# Design review: a minibinder for a Duganella receiver domain

The starting design was an 80-residue minibinder that laid its helices 2 and 4 against a response regulator receiver domain-containing protein from Duganella. All structures and changes in binding described here came from computation, not experiment.

Target sequence: MASQLASRKILIVDDNVDSVDLIADLLSMYGHVTAKAYGGAGGIETAIDFQPDVMLVDLGMPEVTGYAVVKKLRQYPQMDDVVMVAYTAWDDATTRKQTSIAGFDEHLAKPADIERLLEVISLTRPKSPVI

Starting binder sequence: QSILEMVKEYPTLNLPDVSNFLILIFDAIQKGELTEKEFDETADLIQSLIEDPRIKRFAKIQLQKLKPILRREARKRANQ

This is the structural model for those sequences.
Amino acid sequence: MASQLASRKILIVDDNVDSVDLIADLLSMYGHVTAKAYGGAGGIETAIDFQPDVMLVDLGMPEVTGYAVVKKLRQYPQMDDVVMVAYTAWDDATTRKQTSIAGFDEHLAKPADIERLLEVISLTRPKSPVI
Amino acid sequence: QSILEMVKEYPTLNLPDVSNFLILIFDAIQKGELTEKEFDETADLIQSLIEDPRIKRFAKIQLQKLKPILRREARKRANQ
Repeated sequence: MASQLASRKILIVDDNVDSVDLIADLLSMYGHVTAKAYGGAGGIETAIDFQPDVMLVDLGMPEVTGYAVVKKLRQYPQMDDVVMVAYTAWDDATTRKQTSIAGFDEHLAKPADIERLLEVISLTRPKSPVI
Repeated sequence: QSILEMVKEYPTLNLPDVSNFLILIFDAIQKGELTEKEFDETADLIQSLIEDPRIKRFAKIQLQKLKPILRREARKRANQ
């Protein structure tokens, strides 16, 4: 039996309603607190209100892309500690470089098994030295 | 596609196994990767798992959520 570590606040942002609902339900069954956004604009708003520990963000959302979400949120100092994960069907080297440049901390290719999802949402960002 | 073969060979359907089954099936549906035969077999498999007394309640709850998704996708294919 895998130990259930600390419960985390996870925001899932994807325009596919069924994908968001599934992942949120699964992570909740593992003891995490989840919020859902069905598009990039809602994702930005919900991130500020919910203050997640981790965001799983799809890249190819209409109107406001996952790149735009991460770029906007990194402008907010209160979002500095949030782990931003690109969770996307695109896994080529160009896309992985683009997600790294955009400010994502991790890039997960869909579909990721539950063990990989749980591993990624346990990550923390390195904090600046107190000094 | 080997998704159905993977599920049939799992000896138990605990929470991680059910989670991975749901993730794989959902991704295949979204990508349009299921053939018509695989779609029908997946729907039958989900129904049989829901009815199987060996399957734990939490797994049945998650499997039940997949049924309307599959029916919606079947209707889209019939209308194409």

Along binder helix 2, L15, S19, L22, I23 and F26 covered a largely nonpolar surface formed by target L22, L26, M29, Y30 and I114. Binder N20 hydrogen-bonded to target E115 and the I114 backbone, while binder L24 and D27 rested on target P111. From helix 4, binder F58 and Q62 met target M29, and binder I69 met target D18. Binder K65 and R72 formed salt bridges with target D25 and D18, respectively.

Each design was made from, and compared with, the best one so far, called the current lead. All replacements were in the binder.

## Helix 4 and the target surface from D18 to Y30

P68->V gave a large predicted gain over the starting design. Neither residue held a steady contact with the target, but binder Q62 now lay against target D25 and hydrogen-bonded to it. Proline interrupts a helix's backbone hydrogen bonds, so its removal may have let helix 4 sit better. This design became the current lead.

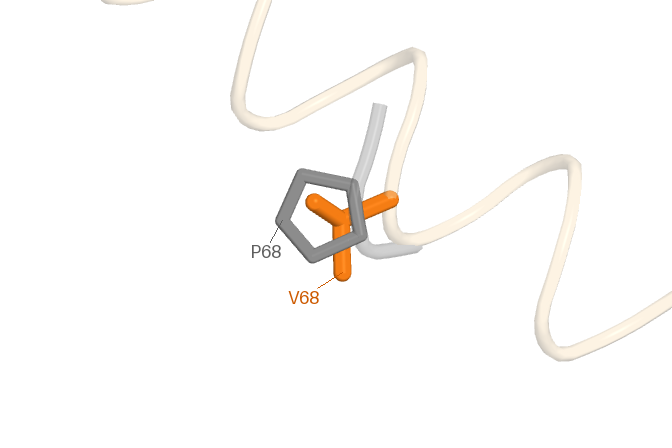
P68->V, with no target residue near enough to draw; close-ups show the old side chain in gray, the new one in orange and target residues in blue. Dashes in these pictures mark polar contacts in a single prediction; the description keeps to bonds found in a majority of the models.

With I69->V, predicted binding was reduced. Valine still touched target D18, as isoleucine had, so no lost partner explains the result. Being a carbon smaller, it may have filled the space less well, and it is also somewhat less suited to a helix. I69 stayed.

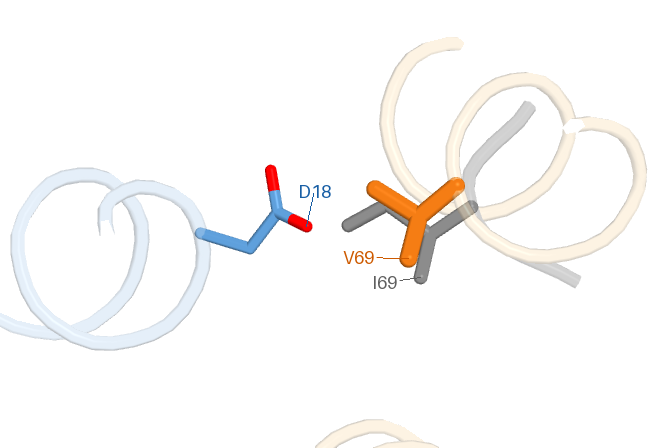
I69->V beside target D18.

The design carrying S19->G/K31->E scored far below the current lead and was dropped. Binder S19 had nestled against target L26 and I114 and hydrogen-bonded to Y30, while binder K31 had only grazed target K110 and P111. The variant could not be placed reliably on the target. Glycine may have loosened helix 2, or glutamate may have suited this acidic target poorly, but the effects could not be separated.

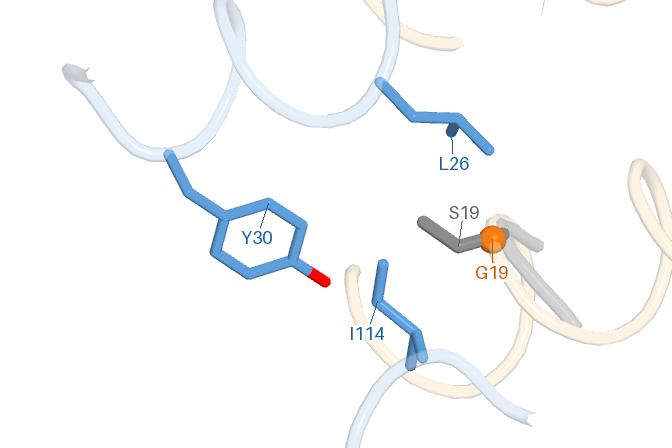
S19->G with target L26, Y30 and I114.

R72->E was disfavored by the calculation. The arginine's salt bridge to target D18 disappeared, and the glutamate found no lasting partner. A negative side chain near an aspartate is a plausible liability, and the current lead kept R72.

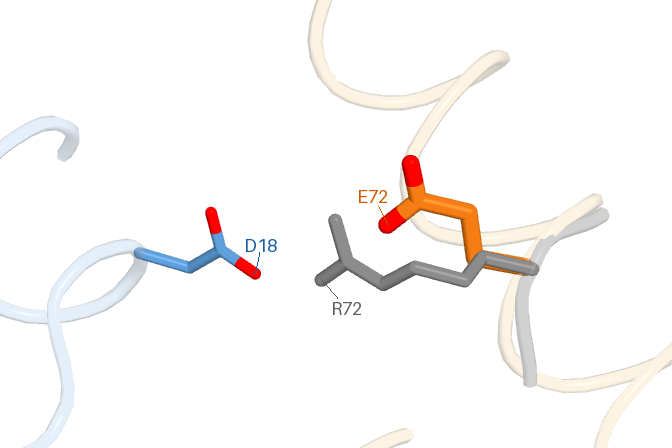
R72->E near target D18.

At the same position, R72->M brought a large predicted loss and was also set aside. Methionine likewise gave up the salt bridge to target D18 and made no steady contact in its place. The contacts do not explain why a neutral side chain fared worse than a negative one.

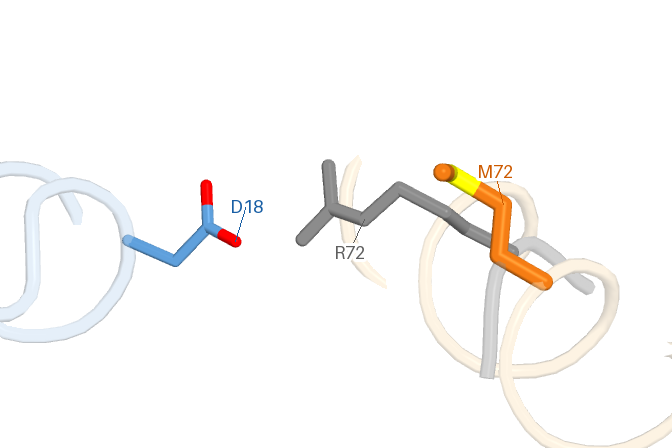
R72->M near target D18.

## Helix 2 and the edges of the site

P16->K left predicted binding essentially unchanged. Proline had only brushed target Y30, I114 and E115, whereas lysine lay against them and made a backbone hydrogen bond to Y30. The closer contact brought no evident benefit, and the replacement was not carried forward.

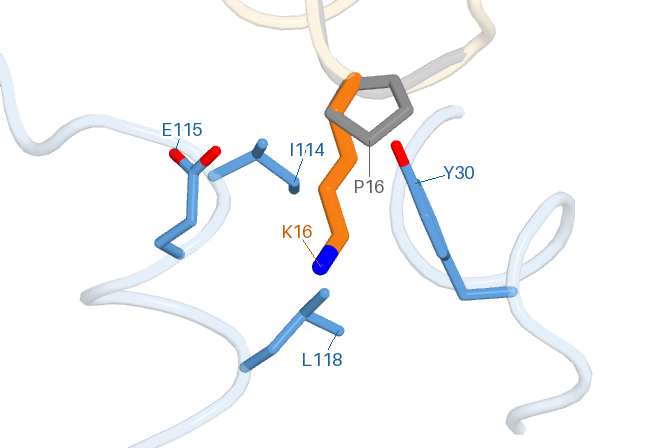
P16->K with target Y30, I114, E115 and L118.

F26->W made the design much less likely to bind, by the model. Phenylalanine had sat against target D18, S19 and L22. Tryptophan kept those partners, reached target N16 and hydrogen-bonded to target S19, as did binder Q30. These added contacts do not account for the loss, though the larger ring may have fitted with strain or shielded polar groups from water. F26 was retained.

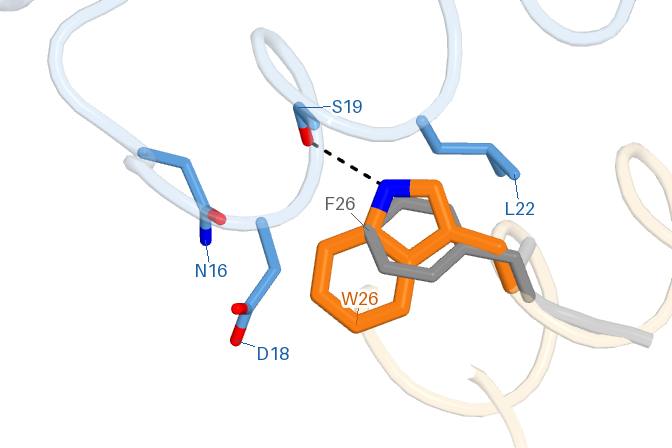
F26->W with target N16, D18, S19 and L22.

R72->K scored about level with the current lead. Lysine made no persistent contact with the target, so the salt bridge to target D18 was apparently dispensable. Given the losses with glutamate and methionine, a positive charge in this area may have mattered more than a fixed pairing. Arginine stayed in place.

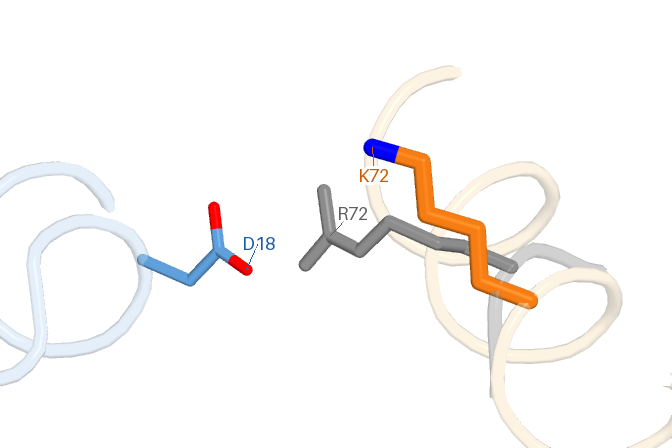
R72->K near target D18.

Predicted binding was improved with P16->A/L34->I. Alanine made a backbone hydrogen bond to target Y30, which proline had only skimmed, while binder position 34, in a loop, had no steady target contact before or after. Binder I23 gained contact with target D113, and binder Q62 lost its hydrogen bond to target D25. Neither replacement can take sole credit, especially as lysine at position 16 had made the same kind of bond without a gain. Both entered the current lead.

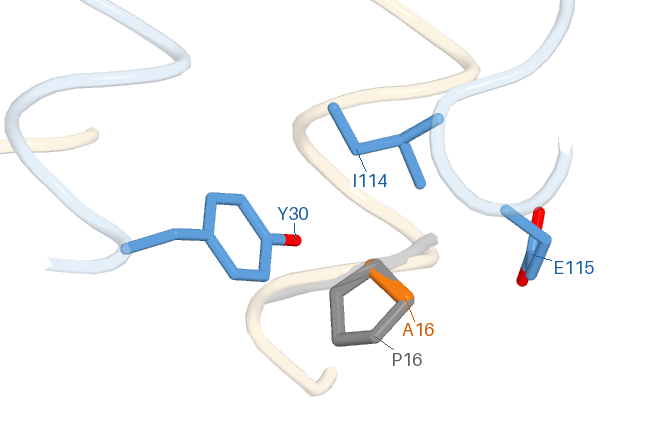
P16->A with target Y30, I114 and E115.

Q30->M made no appreciable difference to predicted binding and was not kept. Methionine, like glutamine, only just reached target N16. Elsewhere, binder Q62 regained its hydrogen bond to target D25, while binder L15 lost a backbone hydrogen bond to target Y30 and binder I23 parted from target D113. These small shifts may have offset one another.

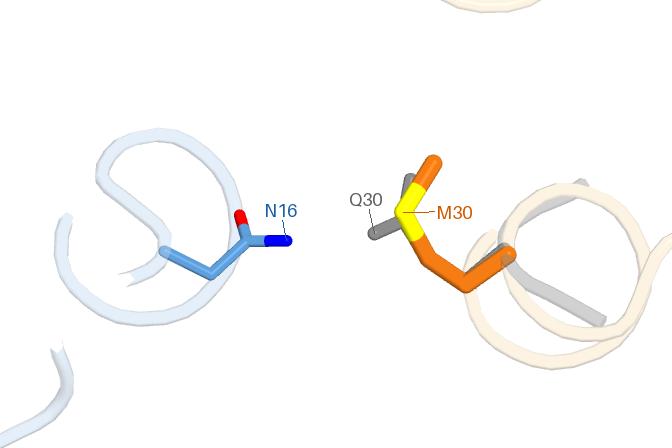
Q30->M beside target N16.

A16->G was neither favored nor disfavored by the calculation. Glycine preserved the backbone hydrogen bond to target Y30, which suggests that alanine's methyl group contributed little at the interface. The current lead kept A16.

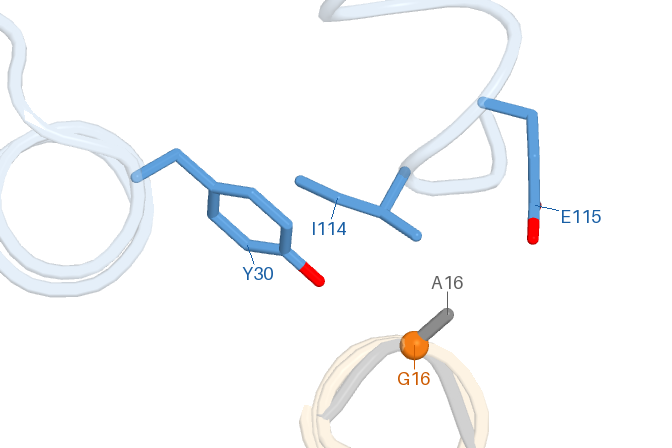
A16->G with target Y30, I114 and E115.

A design with N20->L/F26->H showed a large predicted loss and was discarded. It had no dependable placement, so only the old contacts are known. Leucine's side chain could not have reproduced the hydrogen bonds from binder N20 to target E115 and the I114 backbone. Histidine offered a smaller, more polar ring where binder F26 had covered target D18, S19 and L22. Either replacement, or both, could have been responsible.

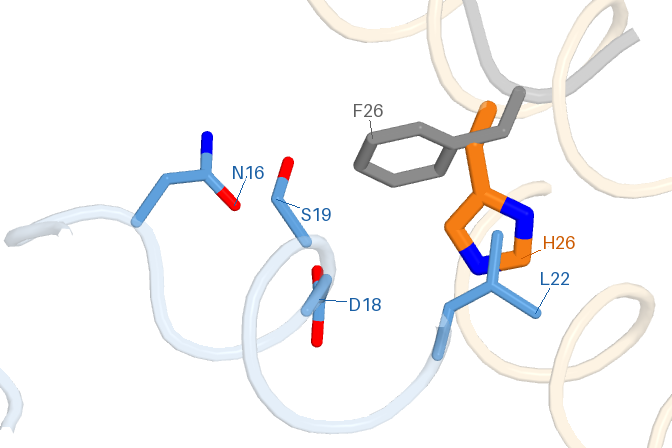
F26->H with target N16, D18, S19 and L22.

## The target's central helix and the loops around it

I50->T was strongly favored by the calculation. This binder loop position had no steady target contact with either side chain. Elsewhere, binder R54 came to rest on target M29, and binder F58 extended onto target D25 and L26, while binder L15 and S19 lost their hydrogen bonds to target Y30. A smaller, polar loop residue may have let helix 4 settle more closely, though that link is indirect. T50 joined the current lead.

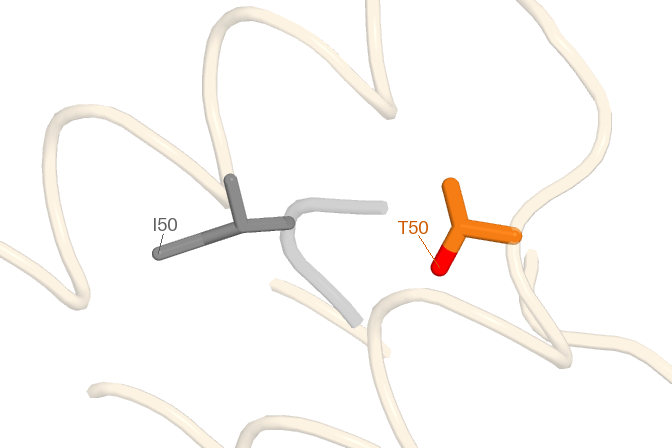
I50->T, with the old binder laid onto the new pose and no target residue near enough to draw.

N20->W/Q62->N scored below the current lead. Tryptophan lay along target P111, A112 and D113 but lacked the asparagine's hydrogen bonds to target I114 and E115. The shorter side chain at binder position 62 lost its hydrogen bond to target D25 and scarcely reached it. Binder I23 moved from target D113 to P111, and binder Q30 gained a hydrogen bond to target N16. Lost polar contacts at either replaced position could explain the result, and neither replacement was kept.

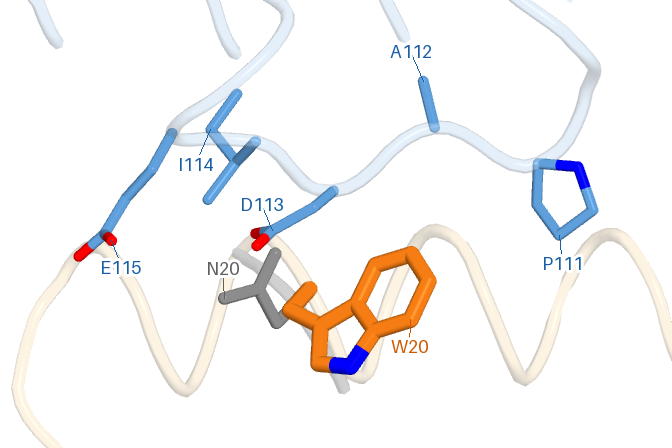
N20->W with target P111, A112, D113, I114 and E115.

With L22->R, predicted binding was sharply reduced. In the current lead, this binder leucine made only glancing contact with the target's own L22 and L26. Arginine found no stable partner, and the binder shifted: its F58 and Q62 no longer lay against target D25, although its E73 also drew away from the like charge of target D18. A long, charged side chain was probably hard to accommodate beside this nonpolar surface. Leucine stayed.

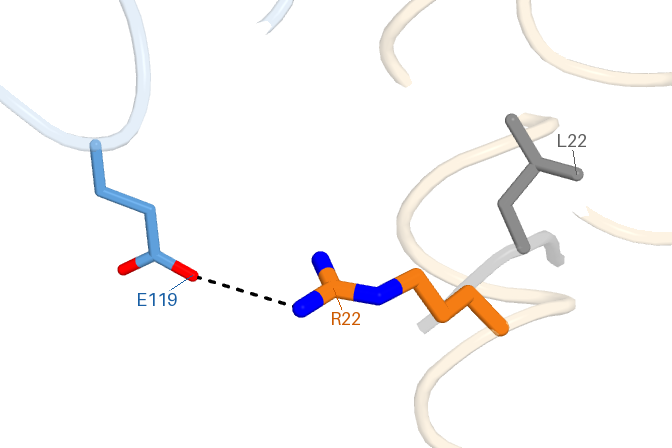
L22->R with target E119, the old binder laid onto the new pose.

Q30->S produced neither a predicted gain nor a loss. Glutamine's faint contact with target N16 gave way to no steady contact at all. Together with the methionine result, this suggested a tolerant position at the rim of the site, and Q30 was left as it was.

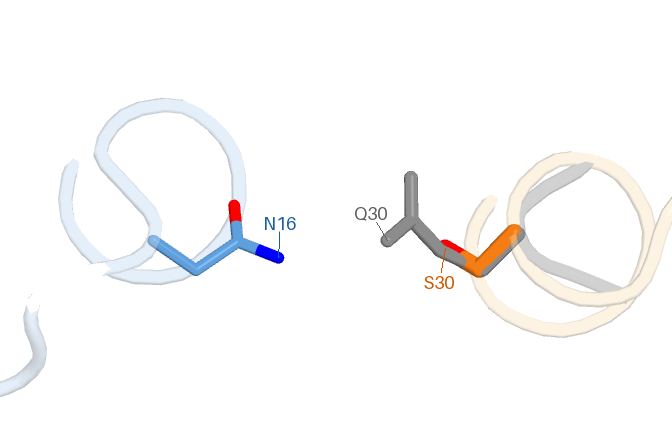
Q30->S near target N16.

The L22->F/Q62->E design was far less likely to bind, by the model, and was not taken further. No trustworthy pose emerged. Binder Q62 had been hydrogen-bonded to target D25, so glutamate there would have brought like charges together. Phenylalanine may also have crowded the space beside target L22 and L26. Neither replacement was tried alone, so the cause remained open.

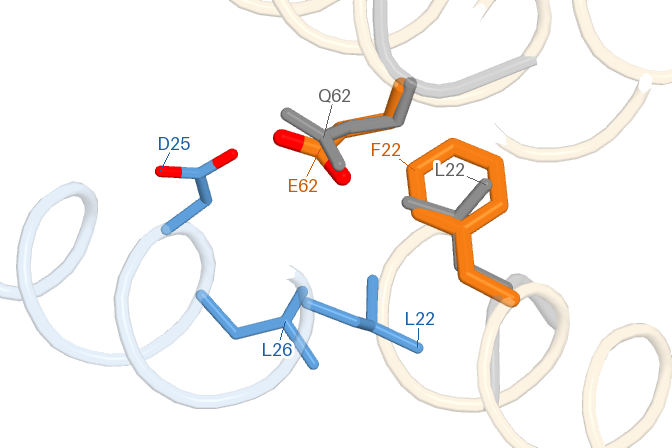
L22->F/Q62->E with target L22, D25 and L26, the variant laid onto the earlier design's pose.

S19->R/K65->E was heavily disfavored by the calculation, and the current lead stood. Binder S19 had been tucked against target I114, and binder K65 had formed a salt bridge with target D25. The variant's placement was too uncertain to give new contacts. Arginine may have been too bulky for the serine's space, and glutamate would be expected to repel the aspartate, but their shares in the loss are unknown.

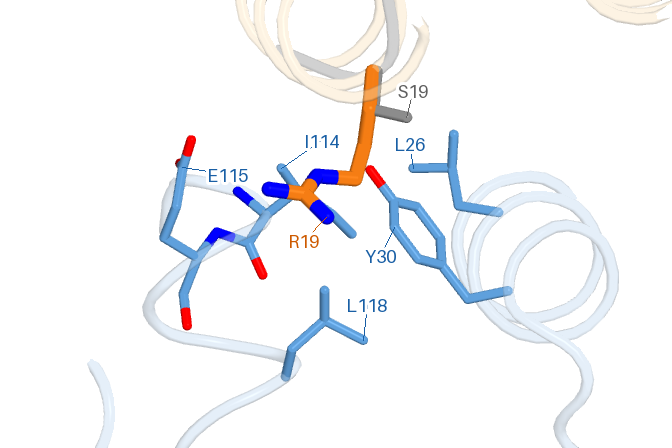
S19->R with target L26, Y30, I114, E115 and L118, the variant laid onto the earlier design's pose.

## The whole interface

The best design overall carried P16->A/L34->I/I50->T/P68->V. Its predicted binding was far above that of the starting design, and its interface was modelled with confidence.

Final binder sequence: QSILEMVKEYPTLNLADVSNFLILIFDAIQKGEITEKEFDETADLIQSLTEDPRIKRFAKIQLQKLKVILRREARKRANQ

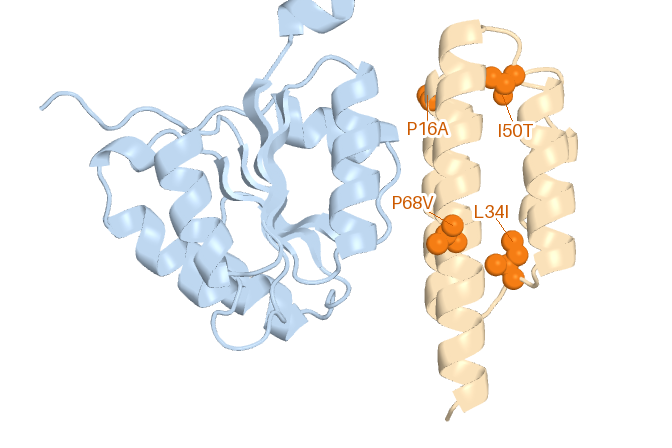
The whole final complex, with the target in pale blue, the binder in pale orange and the side chains that differ from the start as orange spheres.

The predictions favor a binder that covers the target's nonpolar surface with hydrophobic side chains. In the final complex, binder L15 lay on target M29 and Y30, binder I23 on target L26 and I114, binder F26 on target L22, and binder F58 on target L26 and M29. Of these, only F26 was varied, and it was preferred to tryptophan. Leucine was likewise preferred to arginine at binder position 22, and isoleucine to valine at 69.

Around that surface, the predictions favor polar or positive partners for the target's acids: binder N20 for target E115 and the neighboring backbone, binder Q62 and K65 for target D25, and arginine or lysine at binder position 72 near target D18. A small serine appeared to suit binder position 19. The case for positions 19, 20, 62 and 65 is less certain, because it rests on paired replacements. Binder positions 16 and 30 tolerated several side chains.

The calculations argue against extra bulk at binder position 26, a charge at 22 and loss of the positive charge at 72, and probably against acids facing target D25. Both large predicted gains came from residues with no steady target contact, valine for proline at 68 and threonine for isoleucine at 50. The predictions therefore also favor attention to the residues that may set how helix 4 meets the target.